# Side-chain replacements in a minibinder against a Vulcanisaeta protein

The target is a precorrin-2 dehydrogenase/sirohydrochlorin ferrochelatase family protein from unclassified Vulcanisaeta.

Target sequence: MELVRGNAHDEELLRRNLEWADLVIIATNDQSINEKVRKLAKDMRKFFNDATNAEETEVVVPFESEINGIRVAVTTEGLSGIVARRTLEKIMNTLREDEELMNMARVWYAVKSKLKEVVSDVRTRLDLYMELDNDEKFNELAKKGFIDEALKYVMNKISSHN

Starting binder sequence: MRRLDLDDETLAALARRHGFRLRRIALDGDEIFVVALRAERDDDDPDSPRVPERVIREFARDFGITLASAS

Backbone model:
Amino acid sequence: MELVRGNAHDEELLRRNLEWADLVIIATNDQSINEKVRKLAKDMRKFFNDATNAEETEVVVPFESEINGIRVAVTTEGLSGIVARRTLEKIMNTLREDEELMNMARVWYAVKSKLKEVVSDVRTRLDLYMELDNDEKFNELAKKGFIDEALKYVMNKISSHN
Amino acid sequence: MRRLDLDDETLAALARRHGFRLRRIALDGDEIFVVALRAERDDDDPDSPRVPERVIREFARDFGITLASAS
């Protein structure tokens, strides 16, 4: 999350940030500022929330944990926080014990990082990800956590697509 | 969505789920919360420099936000 600090009278700052946005959520305690930002968003034809007709929304903060770059969040949408927490604990224990999945994650992180460096065409990279996901040899290397061998295999595969 | 009950962790989690980037604008020394959302598209989608209207509506529905202006 990026924080921008400024003055509500700084119209250029407001316009620049609203131009960047595709959706504006206006949630301040100052109604005159809310109205000013709402008017700017409307003039700029941006989507924004209508605080005067805001629907009551139950916002549930999921229990959340992370392992090896994998972020897991669990909610029962208010039915039971105890169930949500115990479910997350079971998921995290299962992930921690899954050596093949943890190995595959490390290999995929390295492969994606490398492909973004050497293949500039987005569609080519998307096609490669799907092809590798279905590639038995690549998946075998990934399950074993053989990062260097997997990278070499992928680079050879790219050379043959030409 | 309530103005005073909107917390950064909930917004960040939902934005990650929908692939949005968040920018929080704080004005005049008060903690005034204006959230500007932009799609953080993976560089694997070169044809969408802006969030499609359908995705914006899906995000708003998930938040219970009533949308105005975007015709």

All structures and binding outcomes come from computational predictions rather than measurements.

## A36W/I65Y

In the starting binder, the first reference, Ala36 touches target Trp20, and Ile65 touches target Ile25 and Asn49. Upon replacement, the complex is predicted to form less readily. No reliable binding geometry emerges; either aromatic ring may be too bulky for its site.

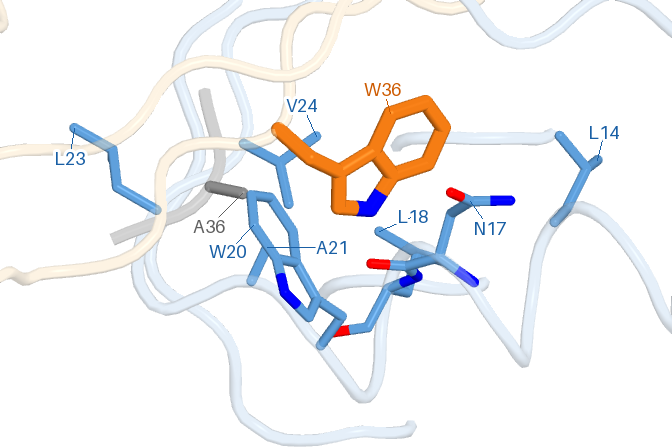
A36W near target Asn17, Trp20 and Val24, with the old side chain gray, the new one orange and target residues blue. Here and below, any dashes link polar atoms that lie close in one sampled model; a bond that most other predictions lack is treated as absent in the text.

## I25W/F63H/L67M

Binder Ile25 contacts target Asn17, Phe63 lacks a steady partner, and Leu67 grazes target Leu23, Phe47 and Phe48. Versus the reference, this design is predicted to be the weaker binder. Its placement is uncertain, and crowding by tryptophan is only one possible cause.

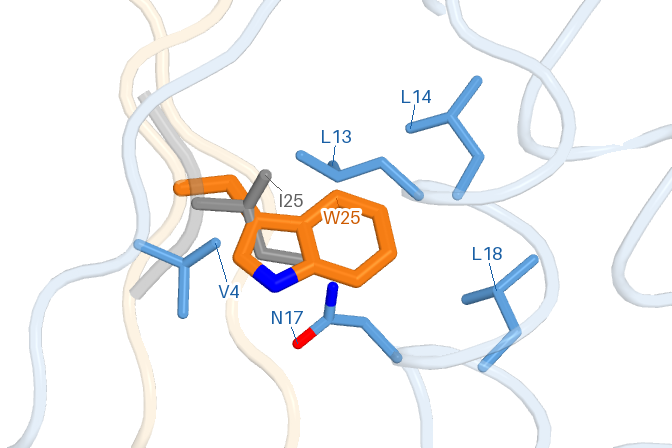
I25W, overlaid on the reference pose, near target Leu14 and Asn17.

## D8E/R21L/R24T/I56F

Binder Asp8 touches target Met1, Arg21 target Trp20, Arg24 target Met1 and Leu3, and Ile56 target Asp22, Leu23 and Phe47. The design roughly matches the reference in predicted binding and is not retained. Thr24 loses Met1 but preserves backbone hydrogen bonds to target Glu2 and Val4. The other replacements keep their partners, suggesting tolerant positions.

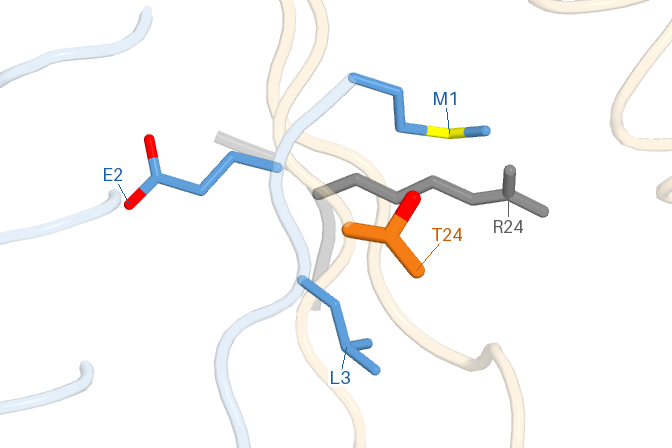
R24T beside target Met1, Glu2 and Leu3.

## V35L/V51K

Val35, on the binder's second strand, pairs with the backbone of target Ile25, while helical Val51 touches target Asp22. Following replacement, modelled binding is essentially unchanged, and the reference stays. Leu35 trades the backbone bond for packing on Ile25, and Lys51 has no steady contact, so gains and losses may cancel.

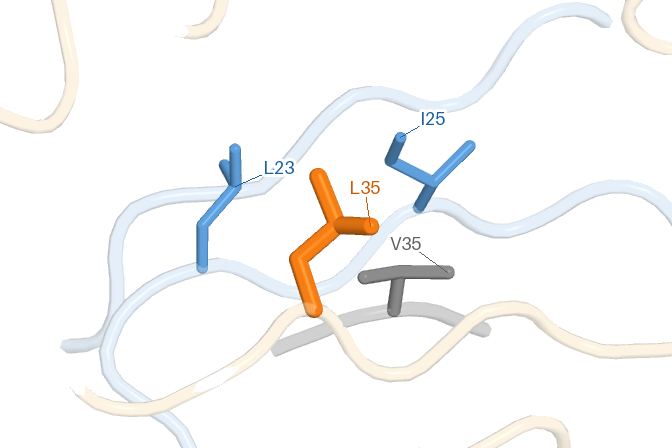
V35L near target Leu23 and Ile25.

## F33Y/T66S

Binder Phe33 and loop residue Thr66 form backbone hydrogen bonds with target Ala27 and Asp50, respectively. There is reason to expect that these replacements strengthen binding, and the design becomes the reference. Tyr33 only grazes the target, whereas Ser66 keeps its bond and adds one to the backbone of target Asn53, a plausible but unisolated source of the gain.

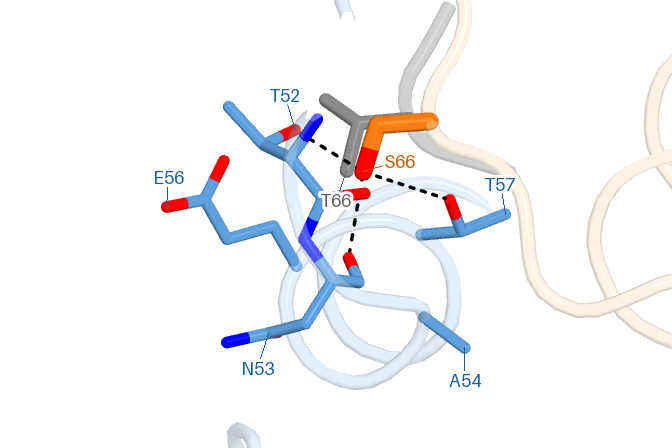
T66S near target Thr52, Asn53 and Ala54.

## A36K/R38M/E53F

Binder Ala36 and Arg38 rest against target Trp20, and Glu53 against target Phe47. Incorporating the replacements is predicted to reduce affinity. No dependable pose results; lysine may fit poorly where a small, uncharged methyl group sat.

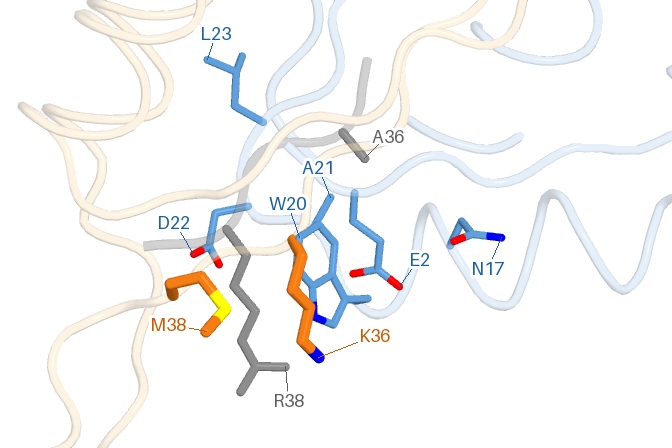
A36K/R38M, overlaid on the reference pose, around target Trp20.

## R21E/D28V/R41K

Binder Arg21 touches target Trp20, Asp28 pairs with the backbone of target Gly6, and Arg41 forms a salt bridge with target Asp22. With these replacements, the complex is predicted to form far less readily. Its geometry is unresolved, but valine may distort the loop following the binder's first strand.

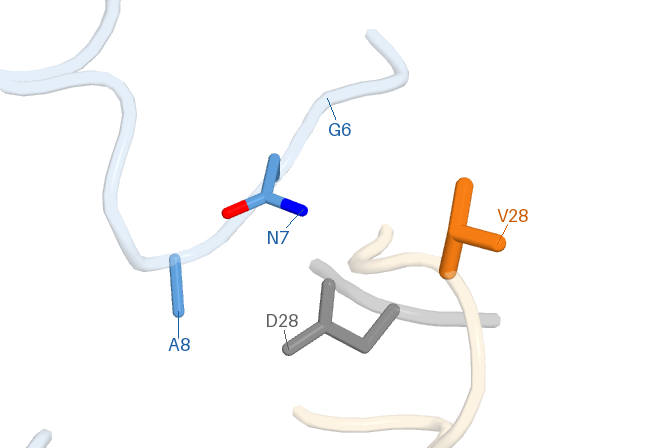
D28V, overlaid on the reference pose, near target Gly6, Asn7 and Ala8.

## R38I/E53D/A60G

Binder Arg38 contacts target Trp20, while in the second helix Glu53 meets target Phe47 and Ala60 grazes target Thr57. The design falls far below the reference in predicted binding. It cannot be placed reliably; aspartate and glycine, both poorer helix formers, may destabilize that helix.

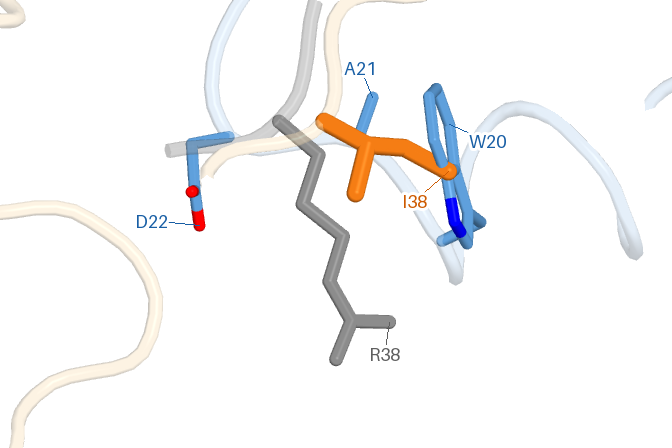
R38I, overlaid on the reference pose, near target Trp20 and Asp22.

## D5P/I32N/V35F

Binder Asp5 has no steady partner, Ile32 touches target Thr28 and Ile33, and Val35 pairs with target Ile25. Following replacement, the modelled complex shows improved binding, making this the reference. Pro5 and Asn32 add no contacts. In a shifted pose, Phe35 keeps the backbone bond and also covers target Ile25 and Ala27. Leucine did not combine bonding with packing, which may explain the difference.

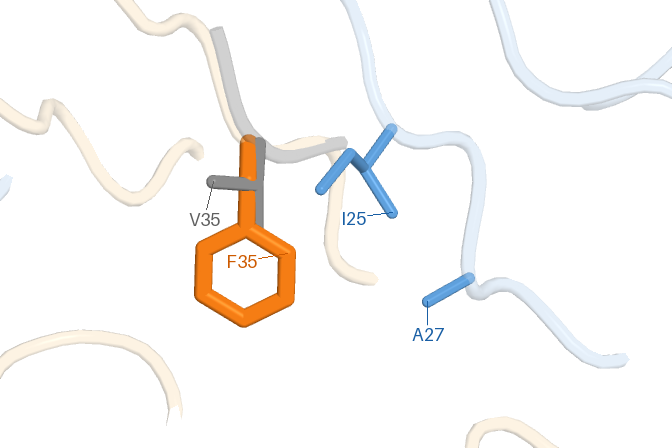
V35F near target Ile25 and Ala27.

## D30Y/R38N

Binder Asp30 forms a salt bridge with target Arg5, while Arg38 lies against target Trp20 and hydrogen-bonds to its backbone. The replacements are expected to weaken binding. Asn38 preserves both interactions, but Tyr30 finds no steady partner, so the lost charge pair may contribute.

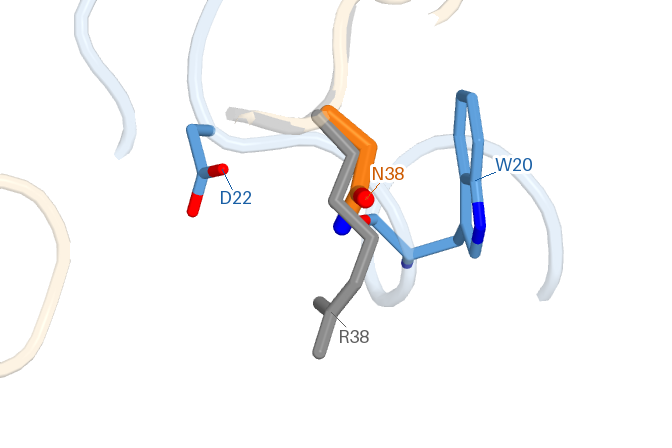
R38N near target Trp20 and Asp22.

## R24Q/P52I/I56V

Binder Arg24 touches target Met1 and Leu3, Pro52 lacks a steady contact, and Ile56 meets target Asp22, Leu23 and Phe47. Incorporating the replacements is predicted to boost affinity, and all are carried forward. Gln24 preserves the existing contacts, and Ile52 takes over Asp22 from position 56. Removing proline may also steady the second helix. The gain comes despite lost salt bridges, including that to target Arg5.

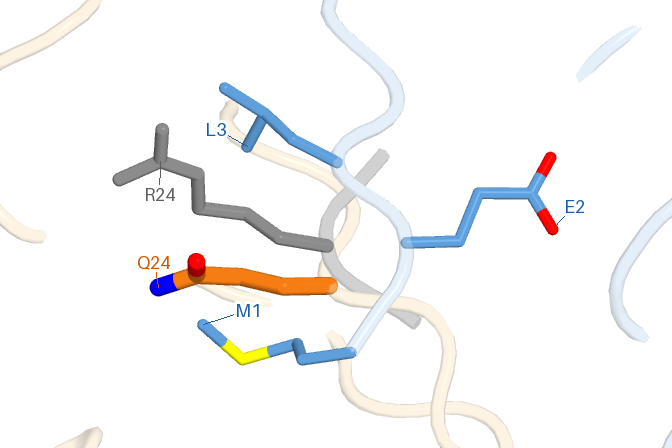
R24Q beside target Met1, Glu2 and Leu3.

## R21F/L22F/R38M

Binder Arg21 and Arg38 contact target Trp20, while Leu22 touches target Met1 and pairs with target Glu2. Upon replacement, the complex is predicted to form less readily. Packing persists, but Phe22 and Met38 lose their hydrogen bonds to the target backbone. New contacts at the binder's N-terminus apparently do not compensate.

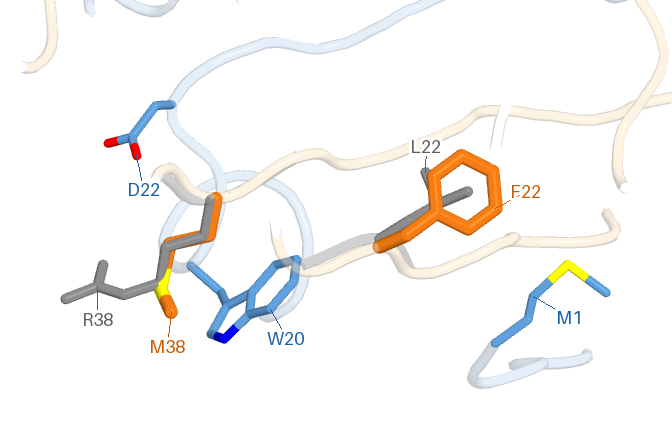
L22F/R38M near target Met1, Trp20 and Asp22.

## Q24Y/L37I/S66L

Binder Gln24 touches target Met1 and Leu3, Leu37 covers target Leu23 and Ile25, and Ser66 grazes target Phe48 and Asn49. Versus the reference, this design is predicted to be a much weaker binder. The pose shifts, Tyr24 loses Met1 and Leu66 disengages, while Ile37 keeps its partners. These modest changes do not explain so large a drop.

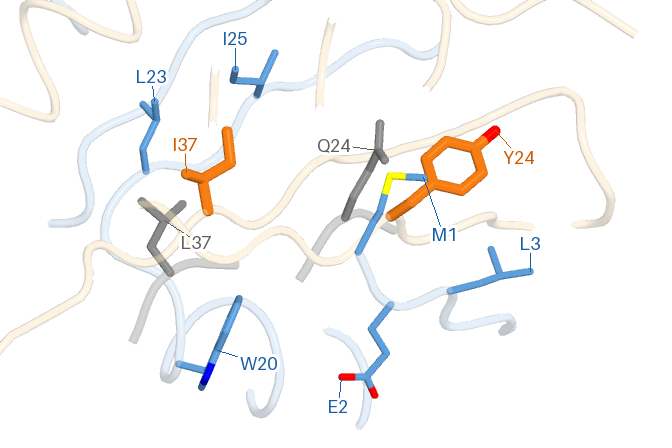
Q24Y/L37I near target Met1, Leu3, Leu23 and Ile25.

## F35V/L37F/S66T

Binder Phe35 and Leu37 share target Ile25, and Ser66 lightly touches target Phe48 and Asn49. The design underperforms the reference in predicted binding. Phe37 keeps its partners and Thr66 bonds to target Asp50, but Val35 retains only its backbone bond, consistent with a benefit from the ring at position 35.

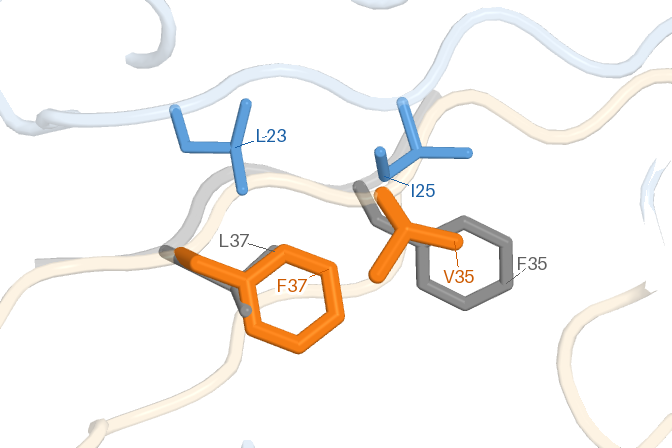
F35V/L37F near target Leu23 and Ile25.

## A39T/E53S/I65V

Binder Ala39 bonds through its backbone to target Asp22, Glu53 touches target Phe47, and Ile65 meets target Ile25 and Asn49. Following replacement, the modelled complex shows impaired binding. Thr39 adds a hydrogen bond to Asp22 and Ser53 keeps its partner, but the shorter Val65 misses Ile25, possibly loosening the nonpolar packing.

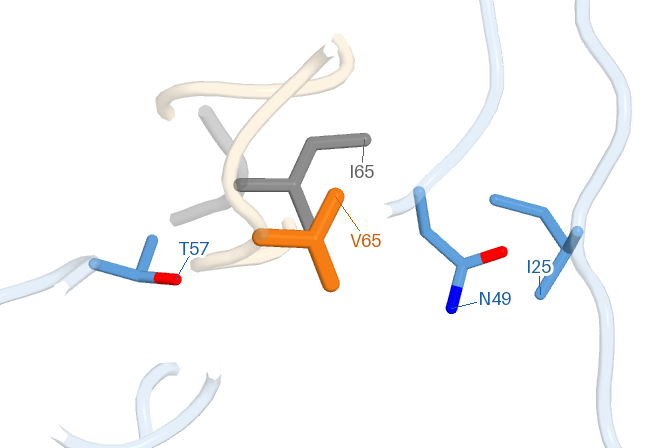
I65V near target Ile25 and Asn49.

## R2I/R23W/R57I

Binder Arg2 and Arg57 graze target Ala51 and Phe47, respectively. Binder Arg23 engages target Glu2 by a salt bridge, Asn17 by a hydrogen bond and Trp20 by packing. There is reason to expect far weaker binding. No trustworthy pose remains; losing the charge and reach of Arg23 is the likeliest cause.

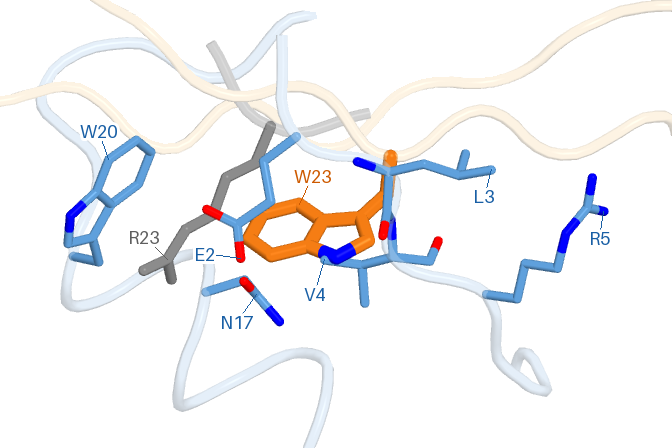
R23W, overlaid on the reference pose, near target Glu2, Asn17 and Trp20.

## D8N/N32Y/Y33F/S69P

Binder Asp8 grazes target Met1, Asn32 contacts target Thr28 and Asn29, Tyr33 pairs with target Ala27, and Ser69 lacks a steady partner. Incorporating the replacements is predicted to raise affinity, giving a new reference. Asn8 settles against Met1, Tyr32 spans target Thr28, Asp30 and Ile33, and Pro69 meets target Phe47. The broader packing may outweigh the backbone bond lost at Phe33.

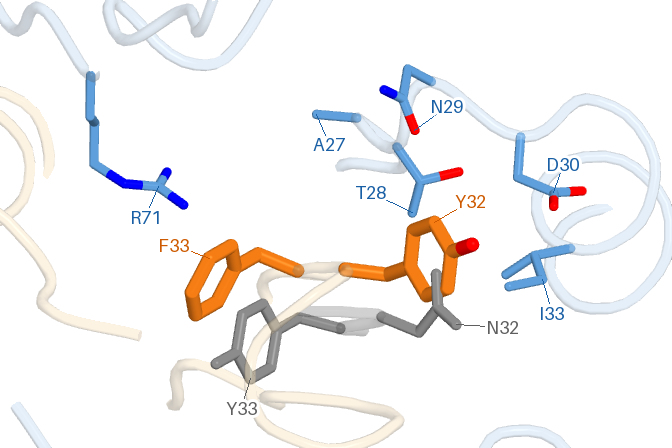
N32Y/Y33F near target Ala27, Thr28, Asp30 and Ile33.

## L14H/E31G/F33Y

Binder Leu14 and Glu31 have no steady target contacts, and Phe33 grazes target Ala27 and Thr28. Upon replacement, the complex is predicted to form less readily. Tyr33 regains the backbone bond, but binder Tyr32 loses target Asp30 and Ile33. Tyrosine at position 33 also featured in an improved design, so His14 or Gly31 may instead be unsettling the fold.

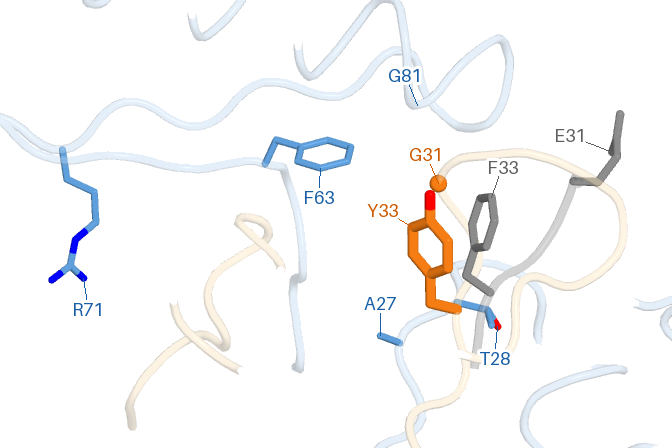
E31G/F33Y near target Ala27 and Thr28.

## N8P/L22M/A36L

Binder Asn8 and Leu22 touch target Met1, and Ala36 touches target Trp20. Against the reference, this design is expected to bind more weakly. The Met1 contacts persist, and Leu36 adds target Asn17, Ala21 and Val24. However, binder Phe59 and Phe63 leave target Ile25, and Pro69 leaves target Phe47, suggesting that bulk at position 36 displaces the binder.

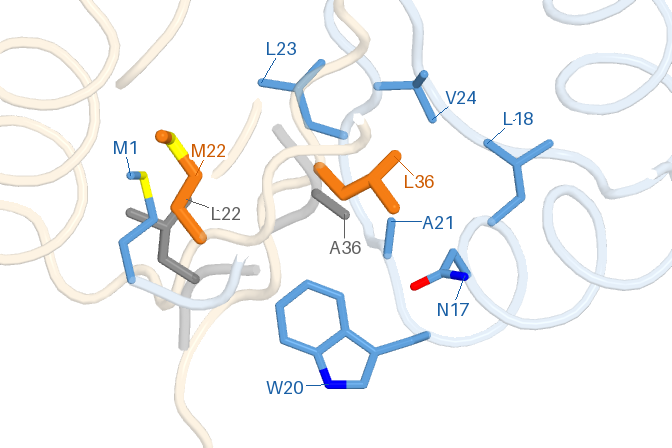
L22M/A36L near target Met1, Asn17, Trp20 and Val24.

## Final design and interface preferences

The best design incorporates D8N/N32Y/Y33F/S69P and is predicted to bind far better than the start, with a confidently modelled interface. Its net replacements are D5P/D8N/R24Q/I32Y/V35F/P52I/I56V/T66S/S69P.

Final binder sequence: MRRLPLDNETLAALARRHGFRLRQIALDGDEYFVFALRAERDDDDPDSPRVIERVVREFARDFGISLAPAS

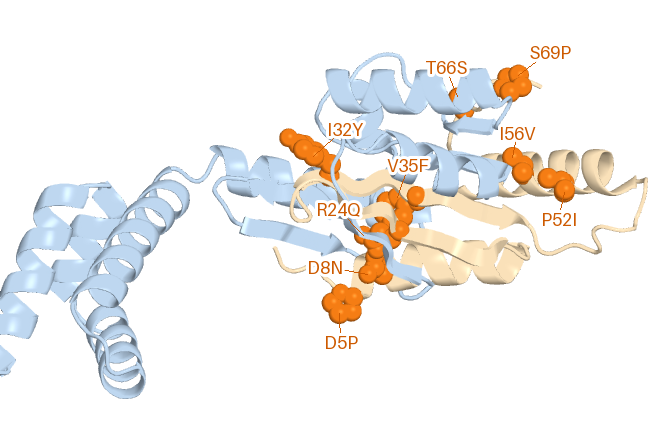
The final complex, with the target pale blue, the binder pale orange and side chains differing from the start as orange spheres.

Because every design combines replacements, individual preferences are inferences. The predictions favor two binder strands pairing with the target backbone, one along Glu2 to Gly6 and the other along Asp22 to Ile25. Around target Trp20, they favor a small residue at binder position 36 and long, hydrogen-bonding arginines at 23 and 38. The nonpolar patch at target Leu23 and Ile25 suits binder Phe35, Leu37, Phe59 and Phe63. Elsewhere in the binder, Tyr32, Ile52, Ser66 and Pro69 accompany predicted gains.

The predictions disfavor enlarging binder Ala36 or Ser66 and replacing Arg23, Asp28, Leu37, Arg38, Glu53 or Ile65. They also argue against adding local contacts at the cost of packing across the rest of the interface.